# Shaping a nanobody against a cyclodipeptide synthase

The starting design is a nanobody that lays all three CDR loops across a mostly helical face of a cyclodipeptide synthase from Streptomycetaceae. Every structure and outcome here is computed rather than measured, so any of them may be mistaken.

Target sequence: MSRVRNSAPPLAGVDDPPGDAAPDTPGASGFRVEGLDLHDPRLAERYGTLVLGLSPFNSFYSTQTVTDLCQSAAASFSDVHVVLPGAPESALRYISAGKTPRHAVQRSKRVIHTMRNVARRTLADCGVPDTDERVHVMTRFASHPRYQKSRARIENAYRTQAPMREAVHAMTRTALATSTDSEPSPAQIEINTRYIFAEAPLLLDAAGMLARPSALFVYHRRVPVYDVVAAGRIPGLAVGAGHALSVLTDERNDRGDDDSR

Starting nanobody: QVQLVESGGGLVQAGGSLRLSCAASGSISSNSYMGWYRQAPGKQRELVAAILFNRYIEYADSVKGRFTLSRDNAKNTVYLQMNSLKPEDTAVYYCNVDELDDYWGQGTQVTVSS

Predicted complex (target, then binder):
């Protein structure tokens, strides 16, 4: 398999298709990570484990996109995991939009459960074993000692270090912007940071949380908390050993073909 | 994988008080939505009180001012203090933890005699 990517100069001739890899090479997935198509075998060689960060609160993760993404992941990685937000933390967004606690939790459960079932079913149909142990809702980690330690350090950095506080607030504003046109109040920002704190240990260290030597976590947008920690700007925090987070882009429709699908 | 153990029900005269408790064990977050529902004979089960994030407490209108819900996170336990009880409070009271999956207790009978 001759598609190669790193920071080296352009790989002339590497995409020559008539070569010795054609029968075993899956077609392009249309999803790109680190400048490579998700089916590029260099990703699986480098990381070993793929973690899909899914969100039922963003239109990027339609049912069809989740299905296609899980299929592509299963075709390319032998070790695939999915991570979904927790219902209690997700309910905070609906409470900020005016729902009662009960309705906010019910709404959150419905959308998370639906996406979890799509992910589980799709991975199982692709032959991935033990999908109950591979599709995670973040509340599963609440009693995990490594998660608890990481979360405590993240929350302390939020309280004591401006770059972390700014990164958390940026992510919180982005999460709330999908809910209203209104500027969020300071109180809404404060309570909704808990959604970010629930996710952050996995965003920084899914490899460690899953007990894997390495993992590539993919998400559809930049993660400011990851960026500032990876840049070394937050003393006392580091990205987990063997862990990386990268932006997943959808290029399935970039050829100018407008056929309905 | 979450188990709920309820206690504190019984028979009491109108105007009296009872305190229900529900201890949760297993993998449960202190942030989980947890509380009490009740069901009288021939009626649908209804929310009595529940708490989310130790901050958002919701009460049924019929119990506001008389019932107080509290949570002890160290023990994973919620308490329902029921004061000024009325015959219409007679029901089976069920503890509930409402995460991705619903978990319910076995129910405890509260009977308020007139």
């Amino acid at each position: 398999m001759s598609r190669v990517r790193n920071s080296a100069p352009p790989l002339a001739g590497v995409d020559d298709p008539p070569g010795d890899a054609a029968p075993d090479t899956p077609g392009a997935s249309g999803f790109r990570v680190e400048g490579l198509d998700l089916h590029d075998p260099r990703l699986a060689e480098r990381y070993g484990t793929l973690v899909l960060g899914l969100s039922p609160f963003n239109s990027f993760y339609s049912t069809q996109t989740v299905t296609d993404l899980c299929q592509s992941a299963a075709a390319s990685f032998s070790d695939v995991h999915v991570v979904l937000p927790g219902a209690p933390e997700s309910a905070l967004r609906y409470i900020s939009a005016g729902k009662t606690p009960r309705h906010a939790v019910q709404r959150s459960k419905r959308v998370i459960h639906t996406m979890r079932n799509v992910a589980r079913r799709t991975l199982a149909d692709c032959g991935v074993p033990d999908t109950d142990e591979r599709v995670h809702v973040m509340t599963r980690f609440a009693s995990h000692p490594r998660y608890q330690k990481s979360r405590a350090r993240i929350e302390n950095a939020y309280r004591t270090q401006a770059p972390m506080r700014e990164a958390v607030h940026a992510m919180t504003r982005t999460a709330l912007a999908t809910s209203t046109d209104s500027e969020p109040s300071p109180a809404q920002i404060e309570i909704n940071t808990r959604y970010i704190f629930a996710e952050a240990p996995l965003l920084l260290d899914a490899a460690g949380m899953l007990a894997r030597p390495s993992a590539l976590f993919v998400y559809h947008r930049r993660v400011p908390v990851y960026d500032v920690v990876a840049a070394g700007r937050i003393p006392g925090l580091a990205v987990g050993a063997g862990h990386a987070l990268s932006v997943l882009t959808d290029e399935r429709n970039d050829r100018g073909d407008d056929d309905s699908r | 994988q979450v188990q709920l153990v309820e206690s504190g029900g019984g028979l009491v005269q109108a105007g009296g008080s009872l305190r229900l408790s529900c201890a949760a064990s297993g993998s449960i977050s202190s942030n989980s939505y947890m509380g009490w529902y009740r069901q009288a004979p021939g009626k649908q089960r209804e929310l009595v009180a529940a708490i989310l994030f130790n901050r958002y407490i919701e009460y049924a209108d019929s119990v506001k001012g008389r019932f107080t819900l509290s949570r002890d996170n160290a023990k994973n336990t919620v308490y329902l203090q029921m004061n000024s009880l009325k015959p219409e409070d007679t029901a089976v009271y069920y503890c509930n933890v409402d995460e991705l999956d619903d978990y319910w207790g076995q129910g405890t009978q509260v009977t308020v005699s007139s």

Numbering is sequential along each chain, with no antibody scheme. The binder's CDR2 covers a nonpolar patch formed by target P88, L92, I95, P101 and V105, with CDR1 alongside. Its acidic CDR3 pairs with target K109 and R116. Each variant is built on the incumbent, the best design so far, and every mutation is in the binder.

## CDR1 and the rim

Q: Binder S29 grazes target A142, while Y33 rests against target P101, R102 and V105. What does S29W+Y33F do?

A: It comes out ahead in the prediction and becomes the incumbent. F33 keeps the same partners, suggesting that the hydroxyl is dispensable. W29 finds no steady contact in this model, and binder E58 gains a salt bridge to target R102. Neither mutation can be credited alone.

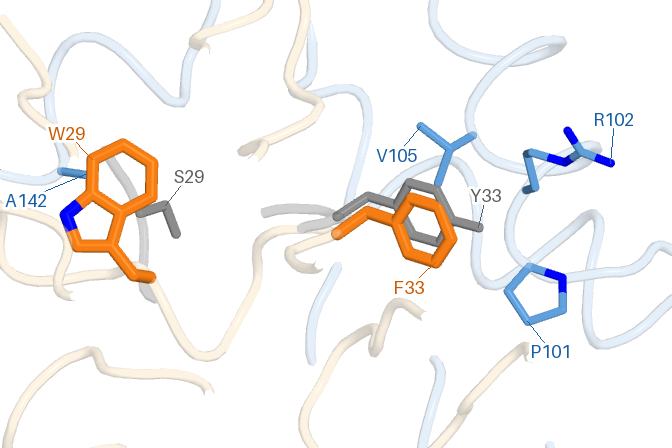
S29W+Y33F near target P101, R102, V105 and A142, with old side chains gray, new ones orange and target residues blue. Here and below, any dashes link polar atoms that lie close in one sampled model; the discussion ignores those that don't recur across predictions.

Q: Binder I28 leans on target A142. How does I28V, one carbon smaller, fare?

A: Predicted binding is about the same, so the incumbent stays. V28 loses the contact, but binder W29 now reaches target A142 and hydrogen-bonds to target E89, perhaps compensating.

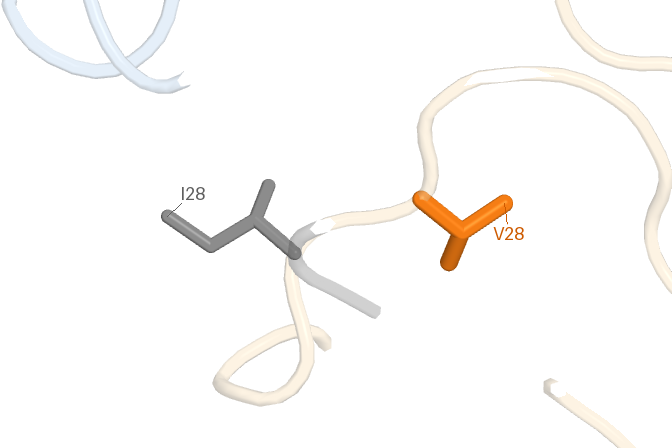
I28V, with the old binder laid onto the new pose and no target residue near enough to draw.

## CDR2 and the nonpolar patch

Q: Binder L52 touches target P88 and V105; F53, target P88, E89, L92 and R194; and Y56, target I95, P101 and I191. Binder E58 holds target R102 by backbone and side chain. What follows from L52I+F53I+Y56R+E58T?

A: Predicted binding is far weaker, and the variant is dropped. It cannot be placed reliably, so there are no new contacts to read. Losing two aromatic rings and an acid while adding charge beside nonpolar residues may be too disruptive.

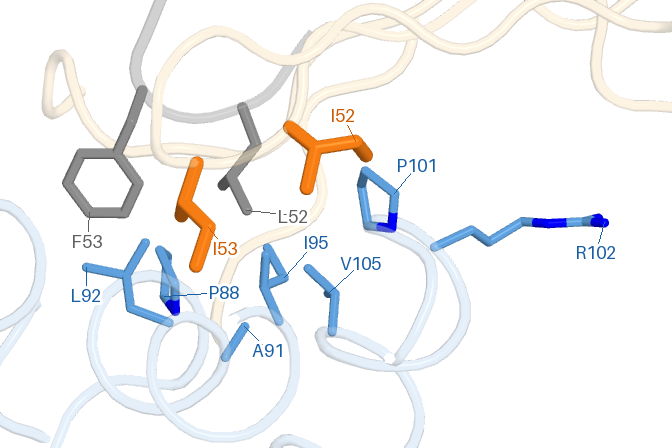
L52I+F53I laid onto the earlier pose, near target P88, L92, I95 and V105.

Q: Binder R55 forms a salt bridge with target E190, lies against I191 and sits near the like-charged R194. Does R55K matter?

A: Predicted affinity hardly moves, and R55 stays. Lysine loses the bridge and only skims target I191, while binder W29 gains target T139, A142 and Y147. Either the bridge is worth little or those gains offset it.

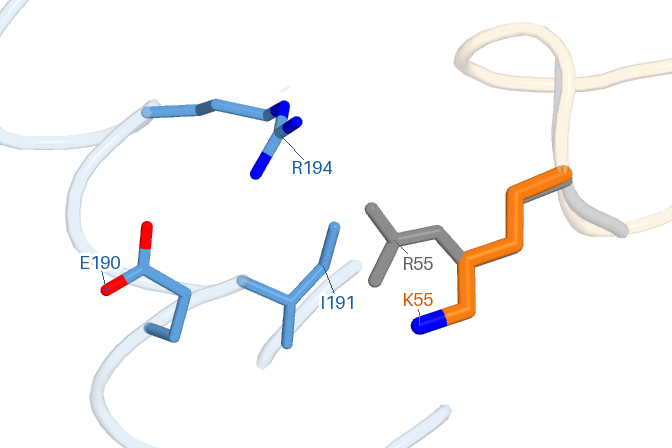
R55K beside target E190, I191 and R194.

## The basic helix and the neighboring patch

Q: Binder D98 makes a salt bridge with target K109. What happens with D98S?

A: The predicted effect is positive, and S98 is carried forward. Serine hydrogen-bonds to the same lysine, binder E99 loses its backbone hydrogen bond there, and W29 picks up target A142. With binder D102 already pairing with that lysine, a neutral partner may cost less to strip of water than a second acid.

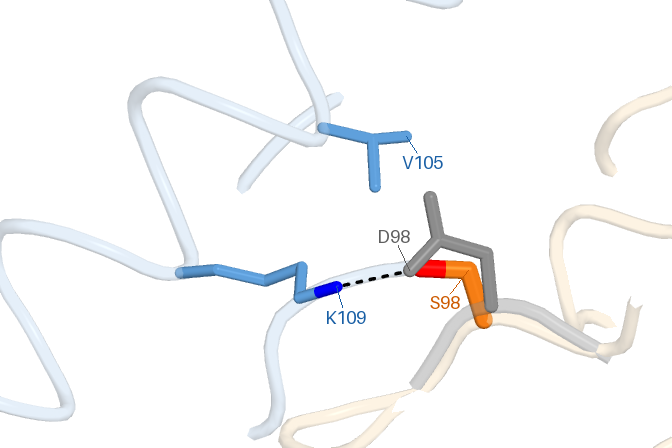
D98S beside target V105 and K109.

Q: Binder L52 sits against target P88 and V105, while E58 touches target P101 and bonds to R102. Where does L52A+E58N land?

A: It comes out far behind in the prediction, with no dependable binding position. Alanine probably leaves a nonpolar gap, and asparagine lacks glutamate's reach and charge, though the two effects cannot be separated.

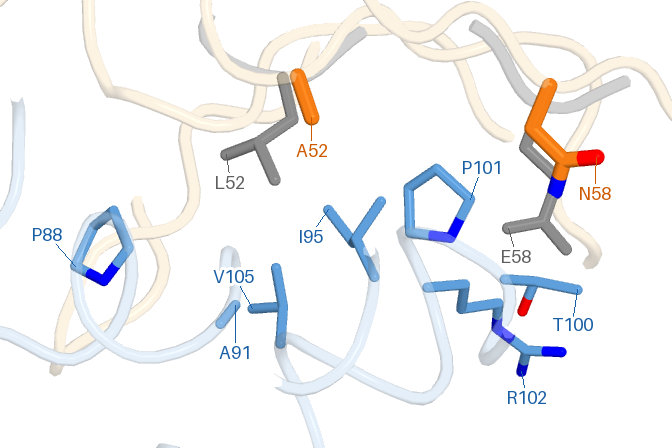
L52A+E58N near target P88, P101, R102 and V105.

Q: Binder F53 covers target P88, E89, L92 and R194, and D102 pairs with target K109. What about F53L+D102N?

A: Predicted affinity is lower, so neither is kept. L53 retains target E89 and L92 and makes a backbone hydrogen bond to R194, but leaves P88. N102 holds target K109 by a hydrogen bond only. Binder W29 and L52 add target M138 and P101, respectively. The lost charge pair is a plausible cause, but it is not tested alone.

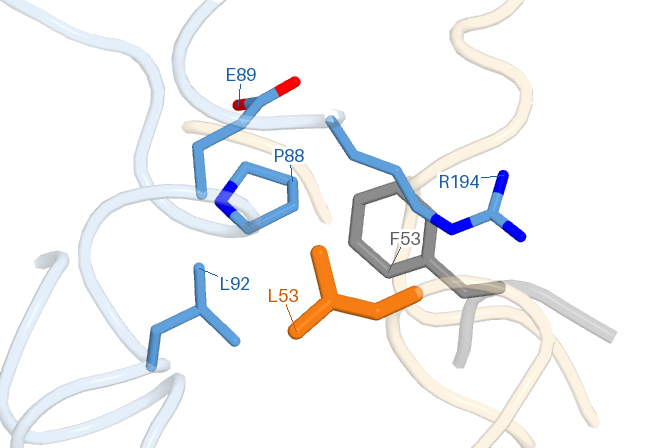
F53L among target P88, E89, L92 and R194.

Q: Binder L52 and F53 share target P88, R55 pairs with target E190, and S98 bonds to target K109. How does L52Y+F53W+R55K+S98R compare?

A: It is predicted to destabilize the complex severely, and no trustworthy pose emerges. R55K alone makes little difference, so suspicion falls on larger rings crowding the patch or arginine repelling target K109.

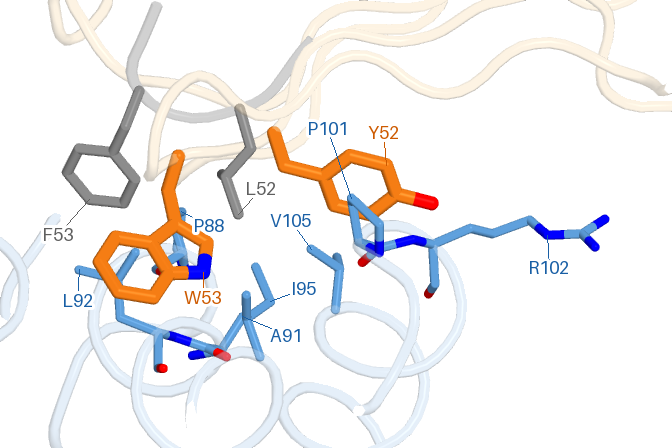
L52Y+F53W laid onto the earlier pose, near target P88, L92, I95 and V105.

## Across the three loops

Q: Binder F33 and Y56 share target P101, with Y56 also reaching target L92, I95 and I191. Binder L100 nestles among target K109, I112, H113, R116 and V137, and D102 pairs with that lysine. What does F33P+Y56E+L100M+D102T bring?

A: The predicted effect is strongly negative, and the binder's placement becomes uncertain. Proline may distort the backbone, glutamate would face nonpolar residues, and threonine cannot form a salt bridge. Any of the mutations could contribute.

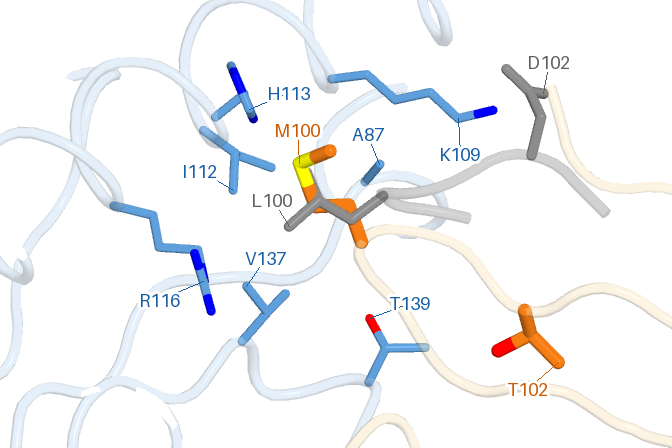
L100M+D102T near target K109, I112, H113, R116 and V137.

Q: Binder F53 and Y56 both touch target L92, S98 bonds to target K109, and L100 lies against target I112 and V137. What comes of F53G+Y56R+S98R+L100V?

A: Predicted binding is much weaker, and the incumbent holds. The nanobody adopts a different pose, with G53 and R56 disengaged. R98 hydrogen-bonds to the target backbone at A207, R212 and A241, near the like-charged R146, and V100 meets target P145 and K149. These contacts probably reflect a failure to hold the original site.

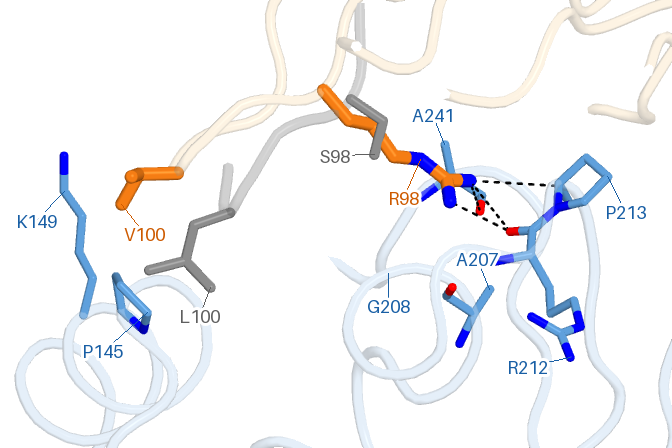
S98R+L100V near target P145, K149, A207, R212 and A241, with the old binder laid onto the new pose.

Q: Binder N31 brushes target P88, E89 and R151, F53 and Y56 cover the nonpolar patch, and I57 has no steady partner. How does N31D+F53A+Y56F+I57L fare?

A: It is predicted to stabilize the complex and becomes the incumbent. D31 forms salt bridges with target R151 and R194, despite the nearby acid E89. A53 only grazes target L92, F56 keeps target L92, I95 and I191, and L57 skims target P101. Binder L52 spreads onto target L92 and I95, and W29 adds target M138. The new bridges and repacking may outweigh the lost ring, though no mutation is isolated.

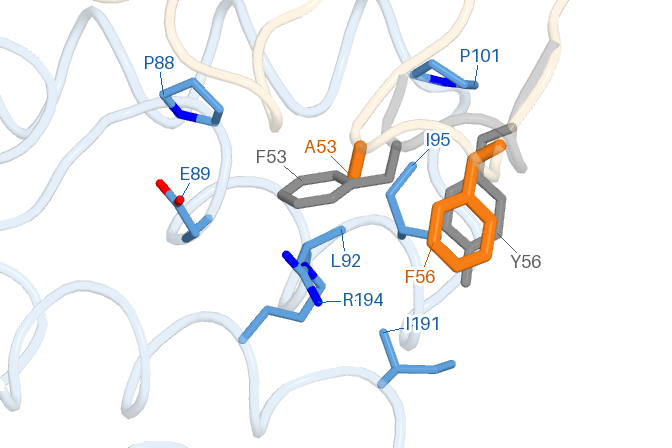
F53A+Y56F near target P88, L92, I95, I191 and R194.

## The charged edge

Q: Binder R55 pairs with target E190. What does reversing its charge with R55E do?

A: The prediction is essentially level, and R55 remains. E55 bridges to target R194 and A53 gains a backbone hydrogen bond there, but binder D31 loses its own bridge to that arginine. The acids appear to trade a partner for no net gain.

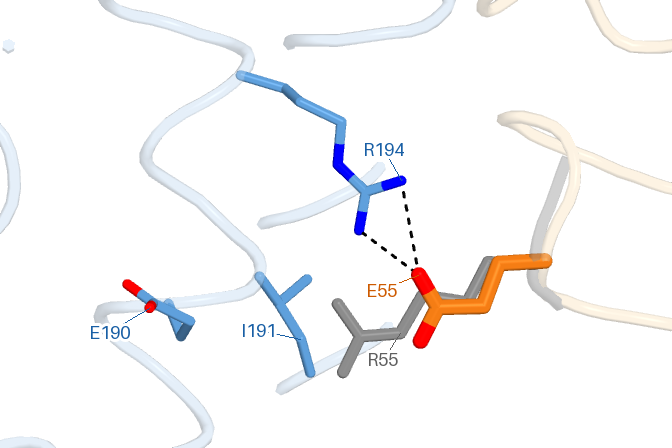
R55E beside target E190, I191 and R194.

Q: With binder R55 still on target E190 and L57 lightly touching target P101, what follows from R55Y+L57Q?

A: It comes out behind in the prediction and is set aside. Y55 has no lasting contact, while Q57 still grazes target P101. Since lysine at 55 gives up the same bridge without penalty, the contacts do not clearly explain this result.

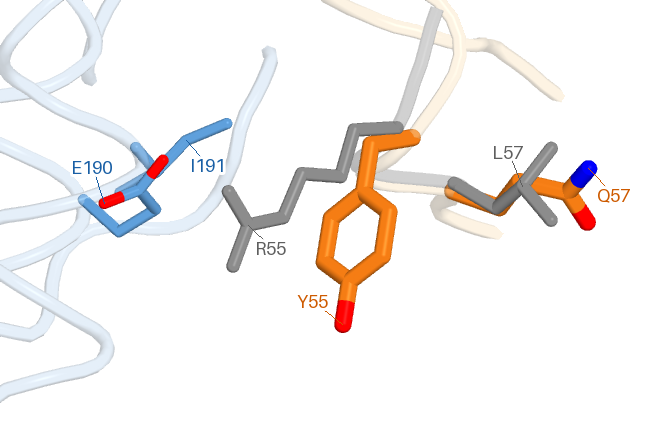
R55Y+L57Q with target E190 and I191.

Q: Binder S27 rests on target S143, and D31 bridges target R151 and R194 beside E89. What is the effect of S27N+D31L?

A: Predicted affinity is far lower. N27 keeps its partner, but L31 merely lies against target R194, with both bridges gone. Binder W29 also loses target M138, and L52 loses target L92. The missing charge at 31 is the likelier cause, although S27N may contribute.

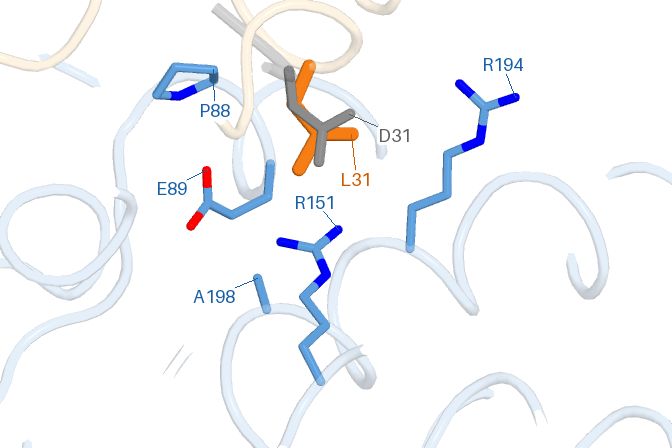
D31L among target P88, E89, R151, R194 and A198.

## Nonpolar contacts of CDR2 and CDR3

Q: Binder A53 and L57 skim target L92 and P101, respectively. F56 touches target L92, I95 and I191, and L100 sits in the cluster around target I112, its backbone bonded to H113. How does A53P+F56L+L57I+L100V compare?

A: The predicted effect is large and negative, so the incumbent stands. P53 engages target P88, L92 and R194, and binder S27 gains bonds to target R140 and S143. However, L56 and I57 make no steady contact, V100 loses target K109 and the backbone bond, and D31 loses its bridge to target R151. The smaller side chains at 56 and 100 may lack the necessary reach.

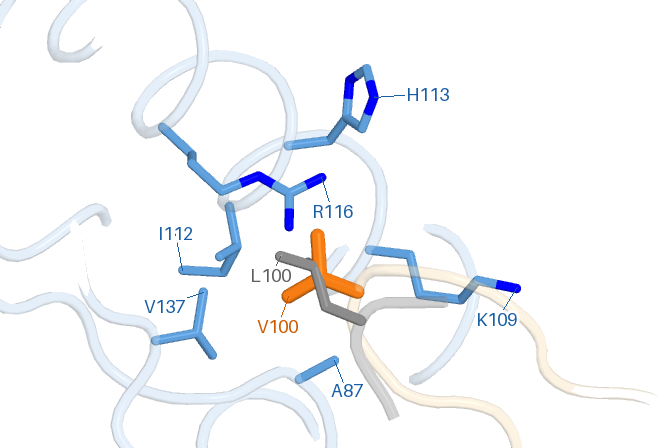
L100V near target K109, I112, H113, R116 and V137.

## The whole interface

The best design carries S29W+N31D+Y33F+F53A+Y56F+I57L+D98S. Its interface is modelled with confidence, and its predicted binding is far stronger than that of the start.

Final nanobody: QVQLVESGGGLVQAGGSLRLSCAASGSIWSDSFMGWYRQAPGKQRELVAAILANRFLEYADSVKGRFTLSRDNAKNTVYLQMNSLKPEDTAVYYCNVSELDDYWGQGTQVTVSS

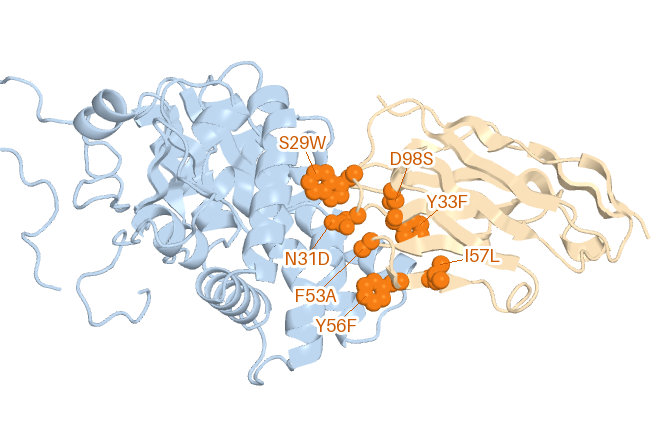
The final complex, with the target pale blue, the binder pale orange and side chains that differ from the start as orange spheres.

In CDR1, the predictions favor an acid at binder position 31, facing target R151 and R194. They also favor designs with tryptophan at 29, which ends up against target P88, E89, M138, T139, A142 and Y147, and phenylalanine at 33, over target P101, R102 and V105.

In CDR2, they favor leucine at 52 and an aromatic ring at 56 on the nonpolar patch, with glutamate at 58 beside target R102. Position 53 can be as small as alanine in the final context, and 55 tolerates arginine, lysine or glutamate. In CDR3, they favor leucine at 100 against target I112 and V137, with serine at 98 and aspartate at 102 sharing target K109.

The predictions disfavor designs that put charge at 56 or arginine at 98, replace the leucines at 52 or 100, or remove the acids at 31, 58 or 102. All of those warnings come from combined mutations, so each is less certain for a single position than for the combination tried.